# Recognition of an ExsA-like regulatory domain by a helical minibinder

A site that mixes exposed hydrocarbon with charged side chains and backbone polar groups poses a double problem: a partner must cover the nonpolar surface without stranding polar groups away from water. The site here, spread over helices, strands and loops, belonged to an ExsA-like N-terminal regulatory domain-containing protein from the Telluria group. The binder had 63 residues and two helices.

Target sequence: MTLKATQAELYAMEGVAPILAGEHSCILRKTLKHNLDNKAIHIGTPLIMYVAQGQQFISDSAGLHYVVDEGQMVFLSPGAYNVSHRVTAHASFDAMLLFIDRQLVEKCLSDAATDNPPPSDDGKRILYAGEQIRRYMDAQEYVYRNACCNDALLELKLLELLHLIALQDPAQQLLRAMLSGASDAA

Starting binder: QSTFRELVEIFKLAEEYRELAKRIEEDGDDADDDDIEELARLLKKLKKAMKKHPDFIYIFFSV

Predicted complex (target, then binder):
Amino acid sequence: MTLKATQAELYAMEGVAPILAGEHSCILRKTLKHNLDNKAIHIGTPLIMYVAQGQQFISDSAGLHYVVDEGQMVFLSPGAYNVSHRVTAHASFDAMLLFIDRQLVEKCLSDAATDNPPPSDDGKRILYAGEQIRRYMDAQEYVYRNACCNDALLELKLLELLHLIALQDPAQQLLRAMLSGASDAA
Amino acid sequence: QSTFRELVEIFKLAEEYRELAKRIEEDGDDADDDDIEELARLLKKLKKAMKKHPDFIYIFFSV
Repeated sequence: MTLKATQAELYAMEGVAPILAGEHSCILRKTLKHNLDNKAIHIGTPLIMYVAQGQQFISDSAGLHYVVDEGQMVFLSPGAYNVSHRVTAHASFDAMLLFIDRQLVEKCLSDAATDNPPPSDDGKRILYAGEQIRRYMDAQEYVYRNACCNDALLELKLLELLHLIALQDPAQQLLRAMLSGASDAA
Repeated sequence: QSTFRELVEIFKLAEEYRELAKRIEEDGDDADDDDIEELARLLKKLKKAMKKHPDFIYIFFSV
């Protein structure tokens, strides 16, 4: 590991605060007071990113672009991405990142399966968070600031979120999209 | 294979390093020699942790 690589890694970790971490999943908060441009990242685990403040821009390896506005969530499968974000004047960029074990997502999909699912929209990656999801996100830091880390509790909390998402996406397009291990590369 | 608990410890070390580095920069010529030694210790510890978890880069921050 070179000094320049270590400094780049330190810069990339700026503003990241762990909320809960387990063996196969974690919840992180990212807060920055400046814009970010064209940062290459690799995600090895299904990821939900919720933008509480500011705006997130994402390009995937297939050349698709996503704009994630304040109050929205994006659902990313494992893969390579280019990310940028914007703050507003006198505000920060503030996001919650939930890295979720593939097996938990699969469990939620199995529990919510229907006989005749509607056709999926392969391009759907963004959800506007309803009130229940917003309250879920707001409570995370308060609830776990003083709690012991517990894999079983983290699993239950993540399953709760996944089922709240399924209520807002009855076609289950978003949860299936984040499990795509072989995203089309263009 | 690293767990997320292990990888999150790298974030905690990085934040500790960054906070101390900021204090040293703000102190300028008045920086405490003990803080400078601690910064070097934290950097060594951080490098060791990243070397122990080589998949860290691929999970969070590399293409």

All structures and binding effects described here were computed, and only experiments could confirm them. A script chose the replacements, and each candidate was built from and compared with the working design, the best at that point.

1. The first candidate combined I59S and F61A near the end of helix 2. Binder I59 had grazed target H42, I43, G44 and F99, while binder F61 lay against target A12 and M13. Predicted affinity was higher, and both replacements were kept. The smaller side chains made only glancing contacts, but binder V63 gained a backbone hydrogen bond to target K30 and packing against target L97, while binder F4 lost a backbone hydrogen bond to target G22. Removing bulk may have let the C-terminus settle against the target's strands.

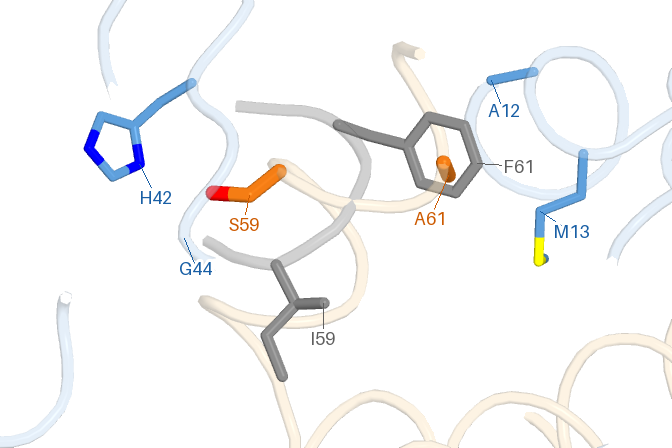
I59S and F61A near target A12, M13, H42 and G44, with old side chains gray, new ones orange and target residues blue. Dashes in these pictures mark polar contacts in a single prediction; the text follows the consensus of the predictions, so the two can differ.

2. S62N changed a helix 2 serine that rested against target K39. The result was a predicted gain, and N62 joined the working design. The asparagine kept the same partner, while binder S59 gained contact with target I41 and binder I10 left target M13. A small shift in seating may have been responsible, since the local contact explained little.

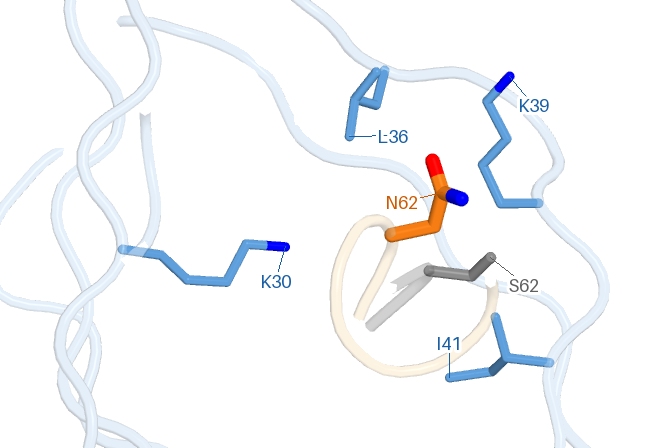
S62N beside target K30, L36, K39 and I41.

3. F4D and V8L altered helix 1, where F4 sat among target H24, S25, C26, T45 and F99, and V8 met target P18 and A21. The candidate was predicted to bind far more weakly and was dropped. No reliable bound structure emerged. Burying a carboxylate in place of a phenyl ring would probably be costly, although crowding by leucine could also have contributed.

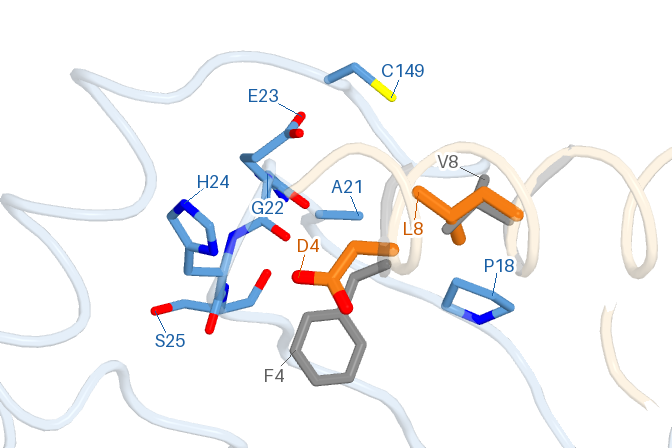
F4D and V8L superimposed on the working design's pose, near target P18, A21, H24 and S25.

4. F4N replaced the same ring, and R18Y replaced a helix 1 arginine that hydrogen-bonded to the backbone of target L10 and leaned on target E14. A large predicted loss ruled the pair out. The binder could not be placed with confidence, so the cause remained open between lost nonpolar packing and a lost hydrogen bond, or both.

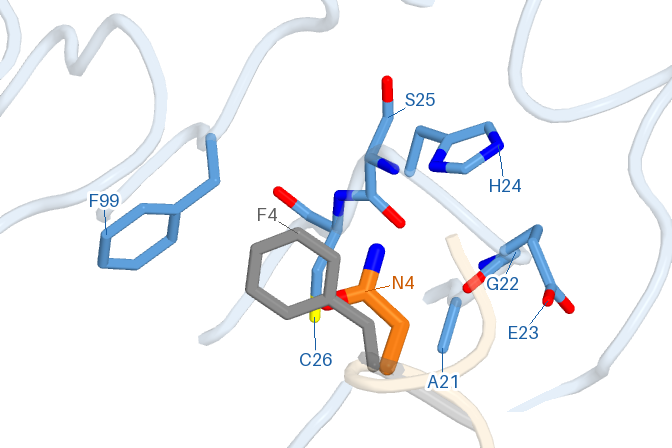
F4N overlaid on the working design's pose, with target H24, S25, C26 and F99.

5. V63N changed the binder's terminal valine, whose backbone hydrogen-bonded to target K30 and whose side chain touched target I41 and L97. This was expected to reduce affinity sharply, and valine stayed. The bound geometry was uncertain, but asparagine is close to valine in size, which pointed to polarity: an amide gives up water poorly compensated among aliphatic neighbours.

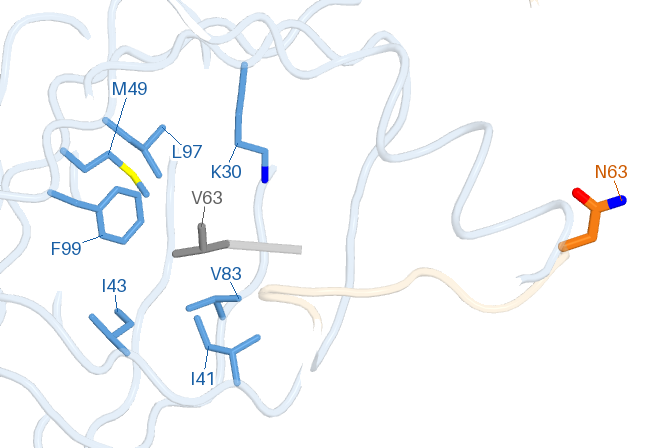
V63N laid onto the working design's pose, among target K30, I41, I43 and L97.

6. F4M and V63L altered both ends of the binder, at the ring beside target C26 and F99 and the valine beside target I41 and L97. Predicted affinity was lower, and neither was kept. Binder M4 retained the ring's neighbours and added a backbone hydrogen bond with target E23, while L63 additionally reached target I43, L47, M49 and F99. Wider contact evidently did not guarantee a better fit.

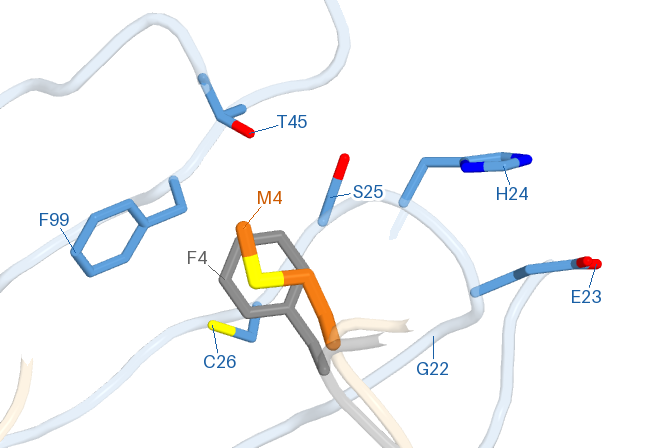
F4M beside target E23, H24, C26 and F99.

7. K45E, P54W and Y58K all lay in helix 2. K45 and P54 had no persistent partners, and Y58 only brushed target E9, K39, A40 and I41. The combination was expected to hurt and was set aside. Binder W54 reached target M1 and E9, whereas E45 and K58 made no lasting contact. Losing the tyrosine or redistributing charge might have been to blame.

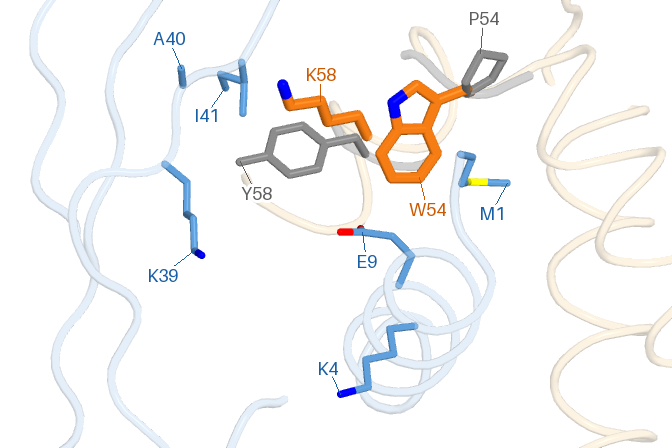
Y58K and P54W with target M1, E9, K39 and I41.

8. F4S, V8M and F11N ran along one face of helix 1. F4 had occupied the patch around target C26, V8 had met target P18 and A21, and F11 had covered target M13, V16 and P18. Predicted affinity was far lower, and the candidate was discarded. No dependable pose was found, plausibly because exchanging both rings for small polar groups removed much of the nonpolar face.

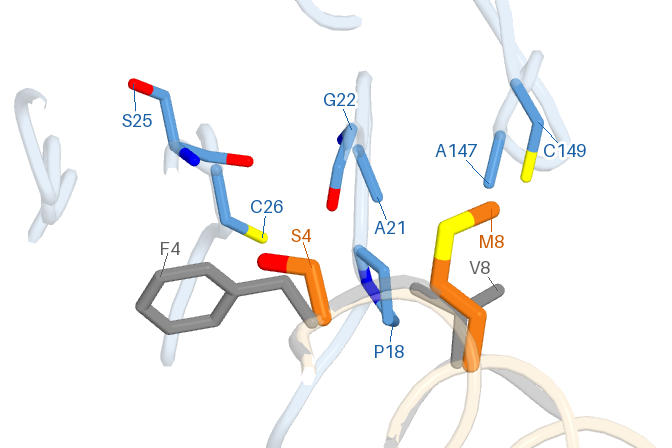
F4S and V8M superimposed on the working design's pose, near target P18, A21, S25 and C26.

9. R5N in helix 1 accompanied K47W and K51M in helix 2. R5 had formed salt bridges with target E23 and D151, a backbone hydrogen bond with target G22 and a contact with target C149. Binder K47 touched target L3, and K51 had no regular partner. The candidate gave a large predicted loss and was not retained. Its placement was unresolved; lost charge pairing was a reasonable suspect, though R5N was not tested alone.

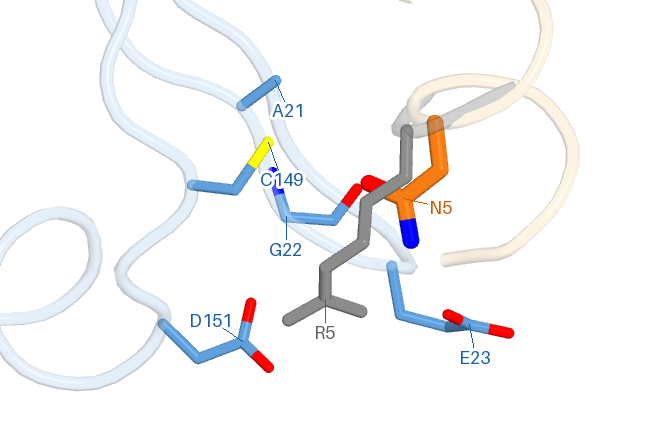
R5N overlaid on the working design's pose, with target G22, E23, C149 and D151.

10. F4M by itself replaced the ring lying against target H24, S25, C26, T45 and F99. The binder was predicted to bind more weakly, so phenylalanine remained. Methionine touched the same residues and made a backbone hydrogen bond with target E23, and binder F60 gained contact with target C26. A flat, rigid ring may have filled this space better than a flexible thioether.

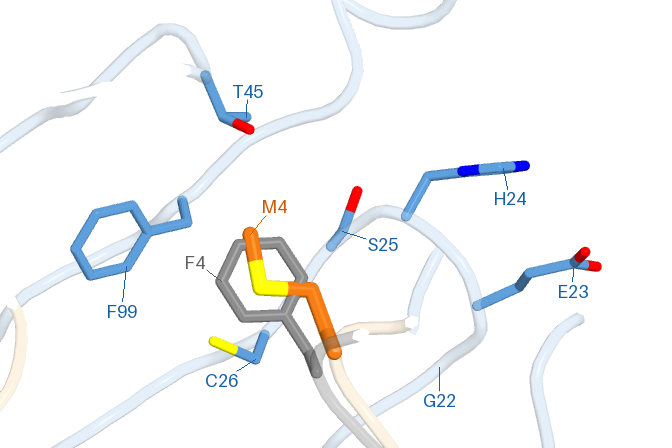
F4M among target H24, S25, C26, T45 and F99.

11. P54W alone replaced the helix 2 proline, which had no sustained target contact. Predicted affinity was essentially unchanged, and the working design stood. Tryptophan met target E9 and binder V8 reached target C149, but binder F4, V8 and S59 lost contact with target T45, A21 and I41, respectively. This suggested that the loss in candidate 7 involved K45E or Y58K.

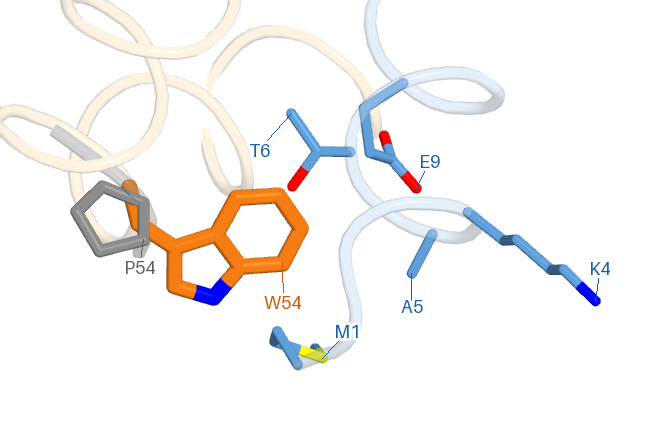
P54W near target M1, T6 and E9.

12. K12R exchanged a helix 1 lysine that skimmed target A147. It was expected neither to help nor to hurt and was not adopted. Arginine found no steady partner, although binder A61 now rested on target M13. Conserving charge at the rim of the interface probably changed little.

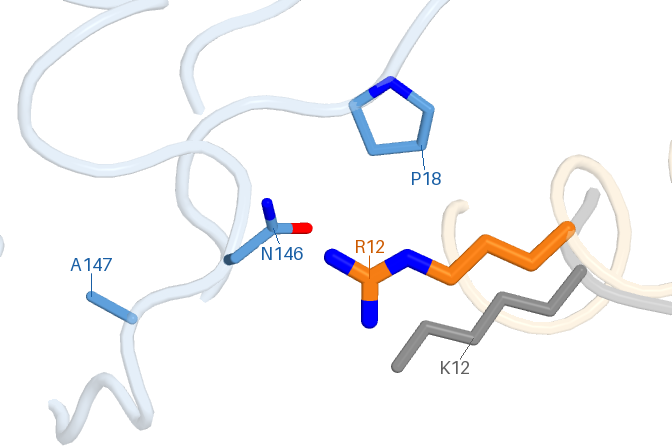
K12R near target P18, N146 and A147.

13. F4M, at the patch around target C26, was paired with I57V, at a helix 2 residue in slight contact with target M13. The pair brought a predicted loss and was dropped. M4 sat as before, V57 lost its contact, and binder S59 left target I41. Binder I10 and F56 gained target M13, and binder F11 gained target L28. Given candidate 10, losing the ring could have sufficed to explain the result.

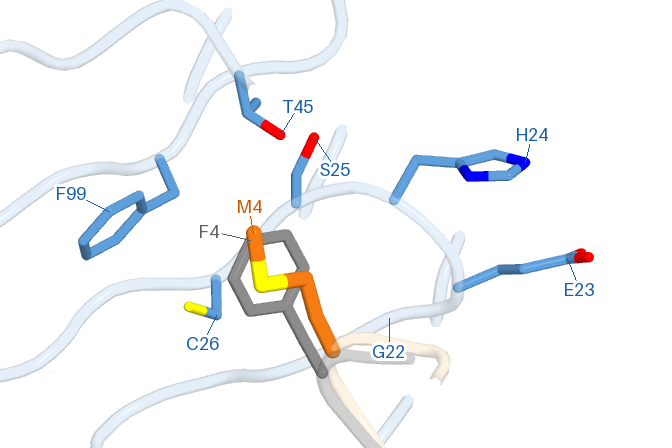
F4M with target E23, S25, C26 and F99.

14. V8A and Y17W in helix 1 were combined with P54W. V8 had touched target P18 and A21, while Y17 and P54 lacked stable contacts. This candidate was predicted to bind more tightly and became the working design. A8 kept target P18, W17 spread over target Q7, L10 and Y11, and W54 met target M1 and E9. Binder R18, L43 and I57 also gained packing, though binder R5 lost its salt bridge with target E23. The broad indole of W17 plausibly suited the target's helix, but its share could not be separated.

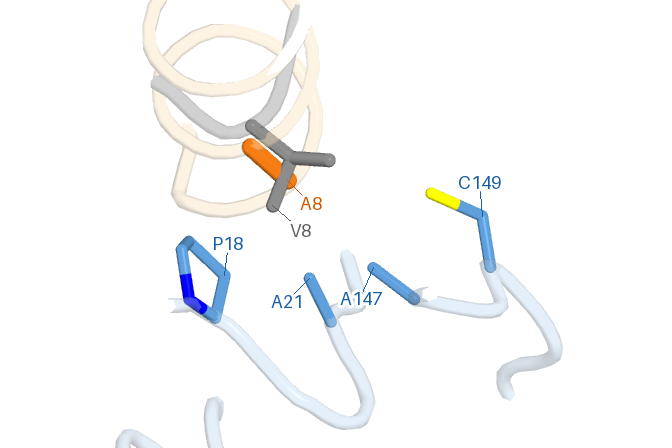
V8A beside target P18, A21, A147 and C149.

15. A21D replaced a helix 1 alanine that scarcely reached target Y11. It was expected to enhance affinity and was carried forward. Aspartate packed against that tyrosine and hydrogen-bonded to it. Binder K22 gained a salt bridge with target E14, and binder R18 and Y58 gained packing on target L10 and I41, respectively. A carboxylate is a good acceptor for a phenolic hydroxyl, and the pairing probably steadied this end of the helix.

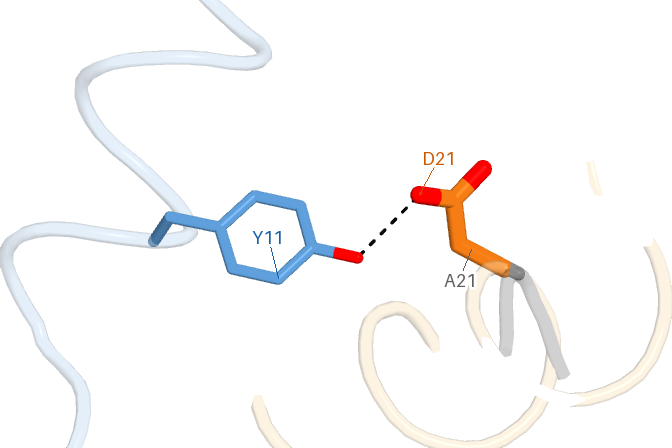
A21D beside target Y11.

16. F60M replaced a helix 2 ring that contacted target P18, C26, L28 and F99. Predicted affinity stayed about level, and F60 was retained. Methionine kept only target F99, and binder D21 lost its packing against target Y11. The thinner contacts did not explain this tolerance.

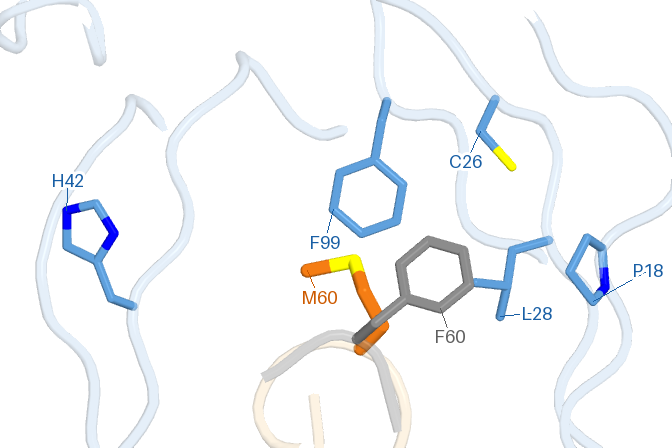
F60M among target P18, C26, L28 and F99.

17. F4M and F60M replaced both rings adjoining target C26 and F99, while K22R changed the helix 1 lysine that touched target Y11 and paired with target E14. No appreciable change in affinity was predicted, and none was adopted. R22 preserved the lysine's interactions, M4 kept the ring's neighbours, M60 met target L28 and F99, and binder N62 gained a backbone hydrogen bond to target K30. The accompanying replacements, or those adopted since candidate 13, may have offset the earlier cost of F4M.

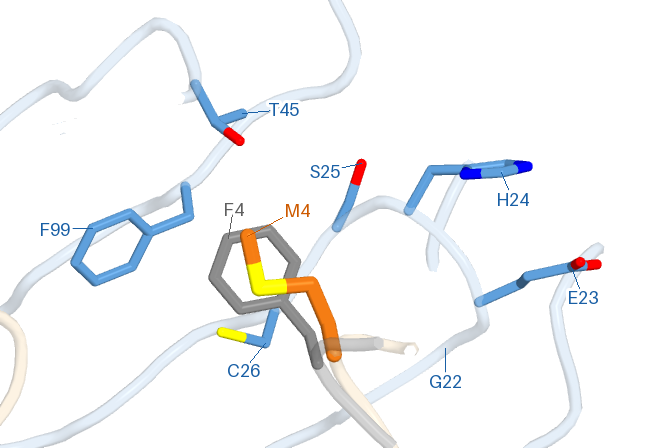
F4M near target E23, H24, C26 and T45.

The best design overall was candidate 15, carrying V8A, Y17W, A21D, P54W, I59S, F61A and S62N. Its predicted affinity was far higher than that of the start, and its interface was modelled with confidence.

Final binder: QSTFRELAEIFKLAEEWRELDKRIEEDGDDADDDDIEELARLLKKLKKAMKKHWDFIYSFANV

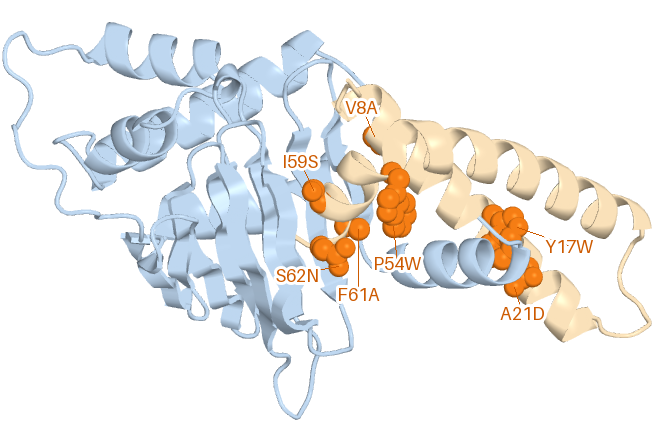
The final complex, with the target pale blue, the binder pale orange and side chains that differ from the start as orange spheres.

The predictions favored nonpolar anchors at both ends of the binder: phenylalanine at position 4, against target H24, S25, C26, T45 and F99, and valine at position 63, against target I41, I43 and L97. Between them, binder F11 covered target M13, V16 and P18, and position 60 accepted phenylalanine or methionine. Small residues at 59 and 61 were favored as a pair, as was the combination of A8, W17 and W54.

The favored polar residues had matching partners: binder R5 with target E23 and D151, binder D21 with target Y11, and a cation at binder position 22 with target E14. Asparagine was preferred to serine at 62. The predictions argued against an amide at 63, and against combinations that put small polar groups at 4 or 11 or removed the arginine at 5. Added contacts alone were a poor guide to predicted affinity.